Researcher: The target is a helix-turn-helix domain-containing protein from Hyphomicrobiales: METIKEWRTAKGYSLDEAGALIGISGVQWHRYETGARKVSALKVMQMEALTGISCRDLRPDMFASLCKKDCAA

The starting antibody Fv, with heavy (HC) and light (LC) chains each numbered sequentially, is: VH: EVQLVESGGGLVQPGGSLRLSCAASEFTISSYVMSWVRQAPGKGLEWVSVIYQGGKTAYADSVKGRFTISRDNSKNTLYLQMNSLRAEDTGVYYCARDKNDAFDYWGQGTLVTVSS VL: DIQMTQSPSSLSASVGDRVTITCQASQDIGEDLNWYQQKPGKAPKLLIFDATSLQTGVPSRFSASGSGTDFTFTISSLQPEDIATYYCHQTLALPLTFGQGTRLEIK

The two are predicted to dock like this:
Amino acid sequence: METIKEWRTAKGYSLDEAGALIGISGVQWHRYETGARKVSALKVMQMEALTGISCRDLRPDMFASLCKKDCAA
Amino acid sequence: EVQLVESGGGLVQPGGSLRLSCAASEFTISSYVMSWVRQAPGKGLEWVSVIYQGGKTAYADSVKGRFTISRDNSKNTLYLQMNSLRAEDTGVYYCARDKNDAFDYWGQGTLVTVSS
Amino acid sequence: DIQMTQSPSSLSASVGDRVTITCQASQDIGEDLNWYQQKPGKAPKLLIFDATSLQTGVPSRFSASGSGTDFTFTISSLQPEDIATYYCHQTLALPLTFGQGTRLEIK
Repeated sequence: METIKEWRTAKGYSLDEAGALIGISGVQWHRYETGARKVSALKVMQMEALTGISCRDLRPDMFASLCKKDCAA
Repeated sequence: EVQLVESGGGLVQPGGSLRLSCAASEFTISSYVMSWVRQAPGKGLEWVSVIYQGGKTAYADSVKGRFTISRDNSKNTLYLQMNSLRAEDTGVYYCARDKNDAFDYWGQGTLVTVSS
Repeated sequence: DIQMTQSPSSLSASVGDRVTITCQASQDIGEDLNWYQQKPGKAPKLLIFDATSLQTGVPSRFSASGSGTDFTFTISSLQPEDIATYYCHQTLALPLTFGQGTRLEIK
């Protein structure tokens, strides 16, 4: 499993560049990387879409309530 | 000015169904996380359901299996299909747009009354 | 589920008073907390997001502080138009949850 930090560094992004992709500061992105702040319930799907890191891995503590069903249209 | 306008509320017997609509203007609904939030008479706010930009959905346990959130992007409209309605589903239903983890715009609400 | 407990459930204050409402989360939610104002018969209105940030167009008499589990919402000088019910709201985890609300009245 690739971490958020590994994804960012593999892409060659600075903290500020990575944060801008989802509308947050580099400081907040760094907090996601270190675990000082958890990716919020409403941002976890944005982060999955951006990084390919599954919501199960980003937030294992709440994954069962996110991945129930009906991803229709 | 962003607007959200709910409709489709009304009086229904227990076990019945209703479909709520939320028409959005001045923004594209598929570009935002959208939620339904309800409020029973004289009570607080209760989150009901969310649909993410990519179409994934989630529900409060109290409505799972009975309610379905969806959207029609060609009509820029969010829906809540409510089946097997119960008296405790009575309340005002709001649609809300999420921006940066906060509900920055809310519709006016539509009243659903479930009564025998 | 993350429970949000507001205190007090209701209060009365005079115009010009400093009003403080607290919100406690049942677990650490970081800064993933918002405050809403709801006037009778109206939809909620966002006042504060990300625990401390003032939404555009909201008067500067409103402020908020806190992180983790304990959060405070303050009106520095109460105005007549501030009569409403105030709700805190966590967004860290599903289900999203609100506090039970604090009803604010003018004496």

Modeller: All structures and effects on binding here are computed predictions, not measurements.

Researcher: Characterise the effect of HC Tyr59Phe.

Modeller: Predicted binding is essentially unaltered. This CDR-H2 residue makes no lasting contact with the target, with or without its hydroxyl. We keep Tyr59.

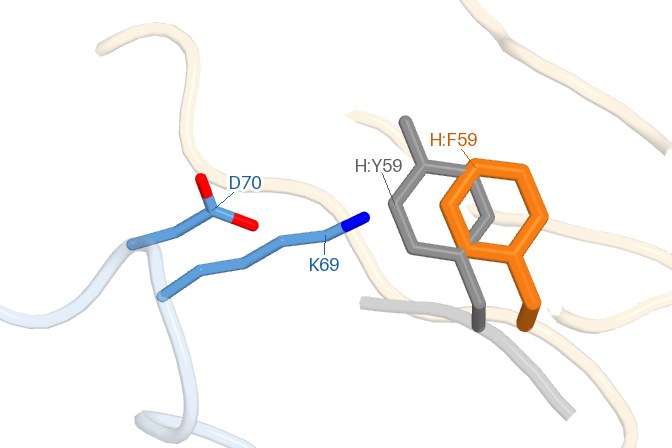
HC Tyr59Phe near target Lys69 and Asp70, with the old side chain gray, the new one orange and target residues blue. Throughout, dashed lines are the polar contacts of just the one model drawn; only those that persist from model to model count as bonds in the text.

Researcher: I only want variants that improve binding. Does LC Leu92Arg qualify?

Modeller: It doesn't; predicted binding falls sharply. In CDR-L3, Leu92 rests against target Lys38 and Arg59, and its backbone hydrogen-bonds to target Ala41 and Arg59. The arginine variant cannot be placed reliably, though repulsion from those basic neighbours is a plausible cause. Leu92 stays.

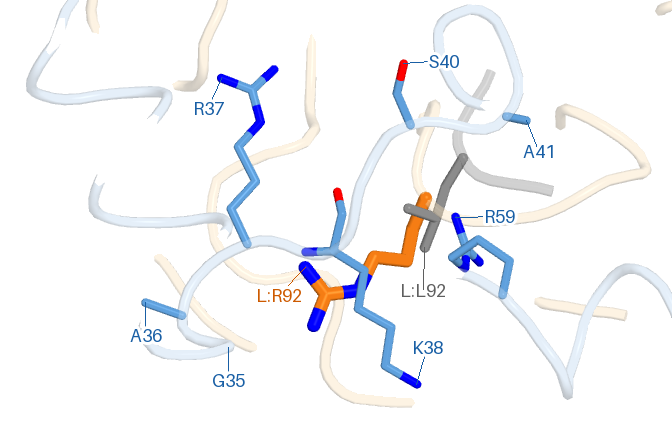
LC Leu92Arg with target Arg37, Lys38, Ala41 and Arg59.

Researcher: Explain what LC Ala93Ser does.

Modeller: It enhances predicted binding. Ala93, also in CDR-L3, only grazes target Ala41, Arg59 and Met62. Serine hydrogen-bonds to Arg59 and sits against Met62, apparently supplying a polar partner with little extra bulk. This becomes the working design.

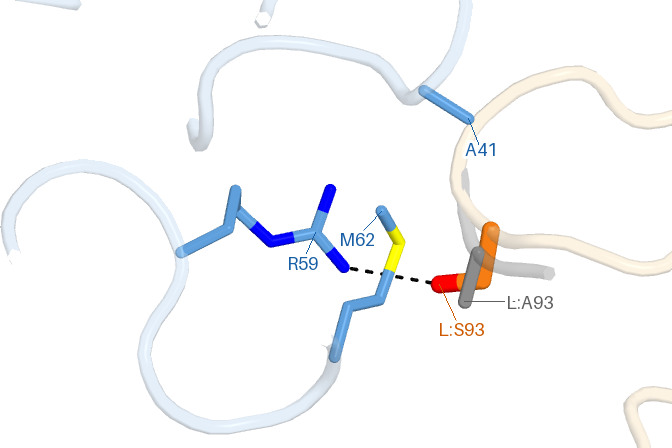
LC Ala93Ser with target Ala41, Arg59 and Met62.

Researcher: What is the effect of HC Val33Met with LC Thr91Ile?

Modeller: Predicted binding suffers. In CDR-H1, methionine packs against target Leu42, which valine only brushed. In CDR-L3, isoleucine keeps threonine's contact with Leu42 and backbone bond to target Ala41. These contacts don't explain the decline, and neither substitution can be singled out. Both are dropped.

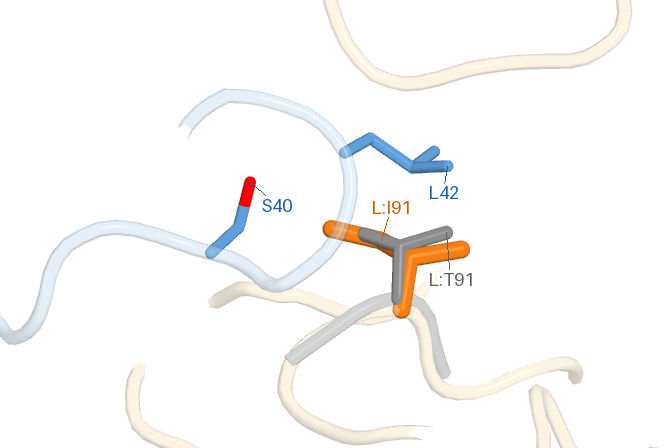
LC Thr91Ile with target Ser40 and Leu42.

Researcher: Does HC Asp98Ala with LC Asp32Lys qualify as an improvement?

Modeller: It qualifies; predicted binding rises substantially. In CDR-H3, alanine removes a charge that lay against hydrophobic target Leu42, which may be a relief. In CDR-L1, lysine contacts target Ser40 but gives up aspartate's salt bridge to target Arg37. LC Asp50 also loses Arg37, while LC Glu31 switches to it from target Arg31. The credit can't be divided, and both substitutions join the working design.

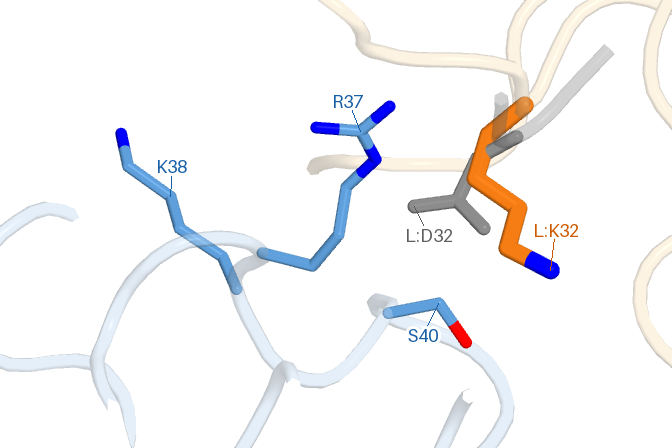
LC Asp32Lys with target Arg37, Lys38 and Ser40.

Researcher: What does LC Lys32Tyr then do?

Modeller: It strengthens predicted binding. Lysine contacted only Ser40, whereas tyrosine lies along target Arg37, Lys38 and Ser40, hydrogen-bonding to Arg37 and the backbone of the other two. The salt bridges from LC Glu31 to target Arg31 and LC Asp50 to Arg37 also return. A neutral, polar ring probably suits this basic loop better than another positive charge. Tyr32 is carried forward.

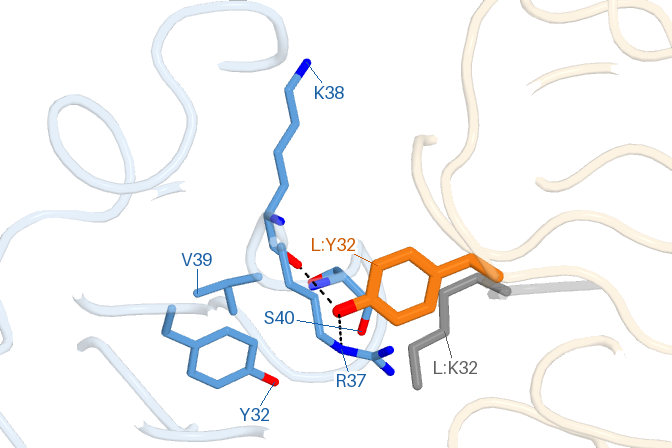
LC Lys32Tyr with target Arg37, Lys38 and Ser40.

Researcher: Characterise LC Leu94Thr.

Modeller: Predicted binding is about the same. Leu94 in CDR-L3 covers target Ala41, Met62 and Leu66, while threonine merely skims the first two. LC Leu96 gains contact with target Leu42, perhaps compensating. We keep Leu94.

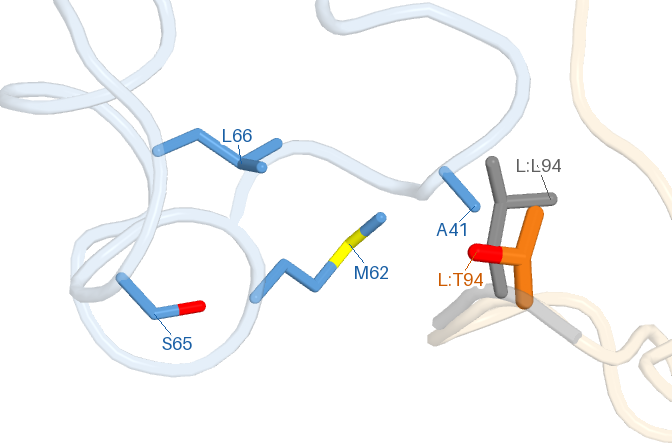
LC Leu94Thr with target Ala41, Met62 and Leu66.

Researcher: Does HC Ala58Gln make the cut?

Modeller: It doesn't; predicted binding is flat. Ala58 in CDR-H2 has no steady contact, and glutamine just reaches target Met45, Phe63 and Leu66. HC Lys56 picks up target Asp70 and Cys71, with no evident benefit. Ala58 stays.

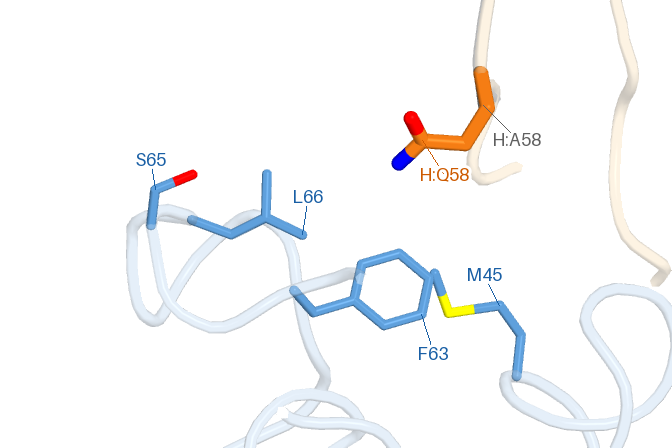
HC Ala58Gln with target Met45, Phe63 and Leu66.

Researcher: Explain the effect of HC Tyr52Gln.

Modeller: It impairs predicted binding. Tyr52 in CDR-H2 hydrogen-bonds to the target's Ala41 backbone and packs against Leu42 and Met45. Glutamine keeps the bond and the Met45 contact but loses Leu42, suggesting that the ring's hydrophobic surface matters. We keep Tyr52.

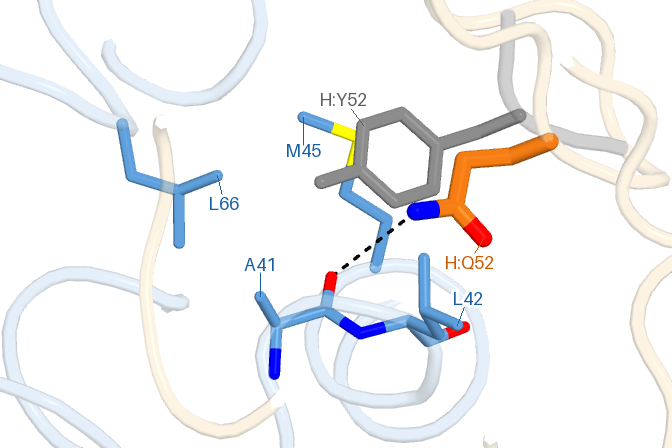
HC Tyr52Gln with target Ala41, Leu42 and Met45.

Researcher: How does LC Leu92Ile affect binding?

Modeller: Predicted binding is essentially unaltered. Isoleucine loses leucine's packing against target Arg59 but retains the contact with target Lys38 and both backbone hydrogen bonds, so the exact shape seems unimportant. Leu92 stays.

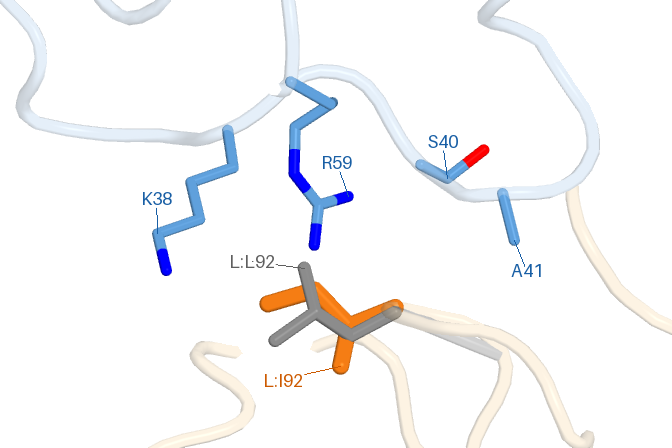
LC Leu92Ile with target Lys38, Ala41 and Arg59.

Researcher: Does LC Leu92Asp qualify?

Modeller: It doesn't; predicted binding is level. The backbone bonds persist, and salt bridges to target Lys38 and Arg59 replace leucine's packing. Aspartate also lies near target Asp61, where repulsion may offset any gain. The working design is unchanged.

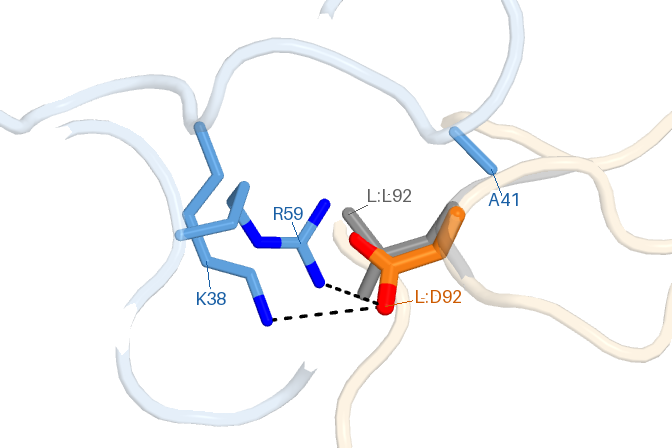
LC Leu92Asp with target Lys38, Ala41 and Arg59.

Researcher: What does HC Tyr52Asn do?

Modeller: It severely impairs predicted binding. Asparagine loses tyrosine's bond to target Ala41 and its packing, only grazing target Met45 and Gln46. The salt bridge from HC Lys56 to target Glu48 also disappears. Shorter than glutamine, asparagine probably can't span the gap. Tyr52 stays.

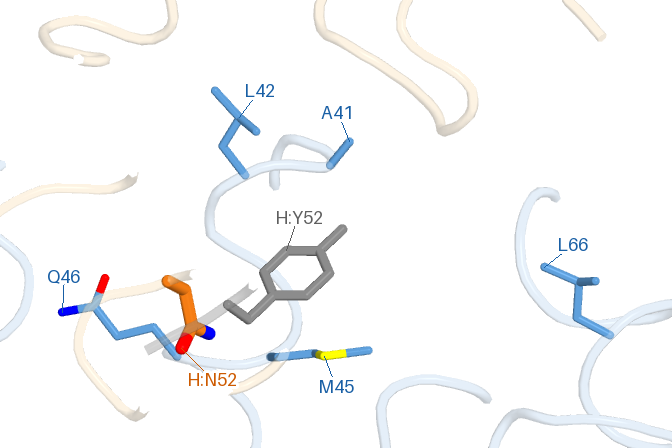
HC Tyr52Asn with target Ala41, Leu42, Met45 and Gln46.

Researcher: Characterise the effect of LC Leu92Tyr.

Modeller: Predicted binding hardly moves. Tyrosine keeps leucine's contacts and adds a hydrogen bond to target Asp61. Since a large ring fits, arginine's problem was more likely charge than size, although that was on the starting design. We keep Leu92.

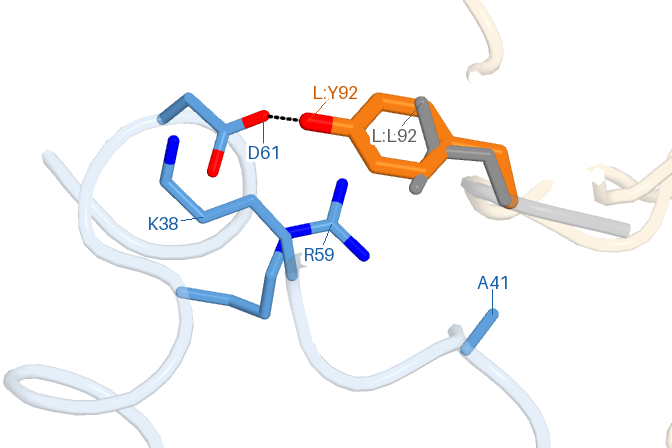
LC Leu92Tyr with target Lys38, Arg59 and Asp61.

Researcher: Is HC Asp101His with LC Tyr32Asn an improvement?

Modeller: No; predicted binding drops steeply. Asp101 in CDR-H3 hydrogen-bonds to target Ser40 and forms a salt bridge with target Lys43. Histidine gives up both, contacting the target's Ile24, Gln28, Tyr32 and Arg37 instead. At LC position 32, asparagine keeps only the hydrogen bond to Arg37. Either loss could be responsible, and neither substitution is kept.

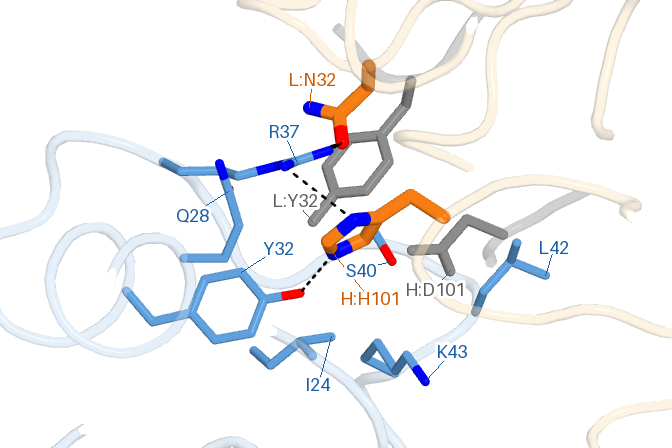
HC Asp101His and LC Tyr32Asn with target Gln28, Arg37, Ser40 and Lys43.

Researcher: Explain what LC Glu31Gly with LC Ser93Arg does.

Modeller: The pair weakens predicted binding. Glycine removes CDR-L1's salt bridges to target Arg31 and Arg37. Arginine gains a bridge to target Asp61 and contact with target Met62, but replaces serine's hydrogen bond to target Arg59 with a like-charge encounter. Both may contribute, and both are dropped.

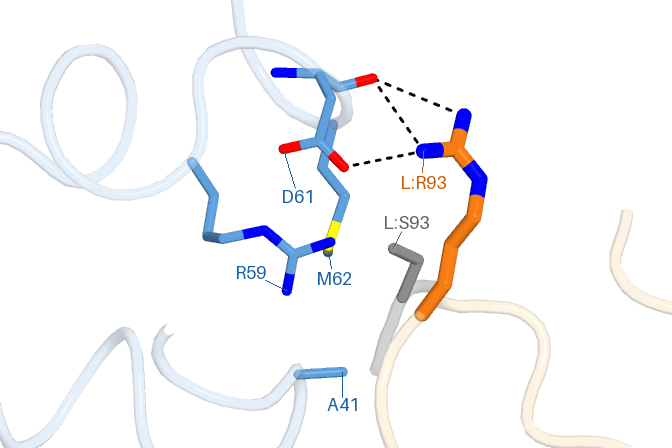
LC Ser93Arg with target Arg59, Asp61 and Met62.

Researcher: How does binding respond to HC Tyr52Leu with LC Glu31Tyr?

Modeller: Predicted binding suffers heavily. Leucine still packs against target Leu42 and Met45 but cannot hydrogen-bond to the target's Ala41 backbone. Tyrosine at LC position 31 forfeits both salt bridges and only brushes target Arg31. The two effects can't be separated, and the working design stands.

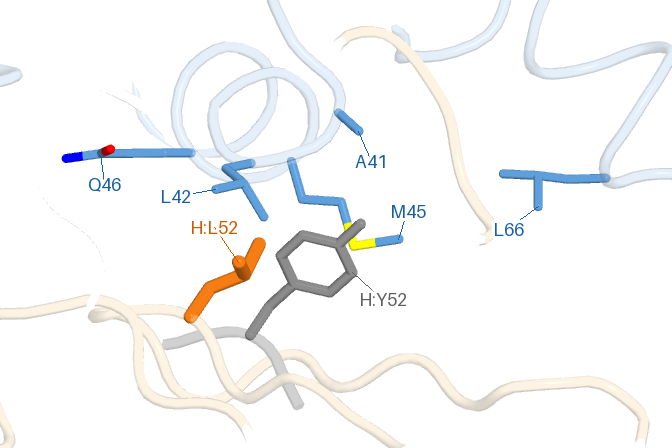
HC Tyr52Leu with target Ala41, Leu42 and Met45.

Researcher: Which design is best overall?

Modeller: The one carrying HC Asp98Ala, LC Asp32Tyr and LC Ala93Ser. It is predicted to bind far better than the start, with a confidently modelled interface: VH: EVQLVESGGGLVQPGGSLRLSCAASEFTISSYVMSWVRQAPGKGLEWVSVIYQGGKTAYADSVKGRFTISRDNSKNTLYLQMNSLRAEDTGVYYCARAKNDAFDYWGQGTLVTVSS VL: DIQMTQSPSSLSASVGDRVTITCQASQDIGEYLNWYQQKPGKAPKLLIFDATSLQTGVPSRFSASGSGTDFTFTISSLQPEDIATYYCHQTLSLPLTFGQGTRLEIK

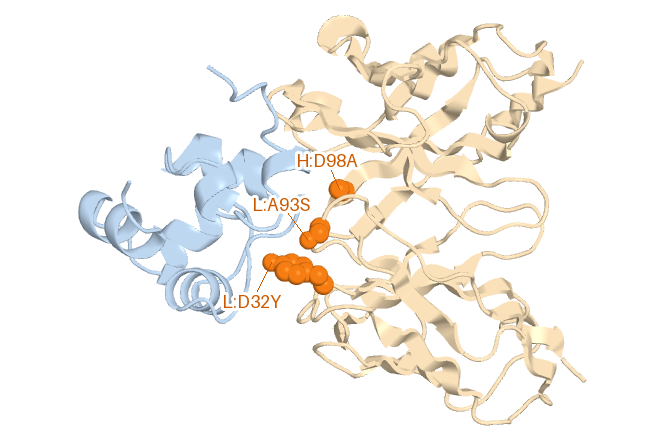
The final complex, with the target pale blue, the binder pale orange and side chains that differ from the start as orange spheres.

Researcher: What does this target want from a binder?

Modeller: The predictions favour close coverage of its loop from Arg37 to Leu42. Tyrosine at HC 52 and LC 32 combines packing with hydrogen bonds to that loop's backbone, while the backbones of LC Thr91 and Leu92 pair with target Ala41. A small hydroxyl at LC 93 suits target Arg59.

The favoured design also matches charges: LC Glu31 with target Arg31 and Arg37, LC Asp50 with Arg37, HC Asp101 with target Lys43, and HC Lys56 with target Glu48. It has alanine at HC 98, beside target Leu42. The evidence for Glu31, Asp101 and Ala98 comes only from paired substitutions, and Asp50 and Lys56 are never varied.

LC 92 and 94 and HC 58 and 59 tolerate some change without predicted gain. The predictions argue against replacing HC Tyr52 with a smaller side chain, against arginine at LC 92 beside target Lys38 and Arg59, and, more tentatively, against removing the acids that meet the target's basic residues.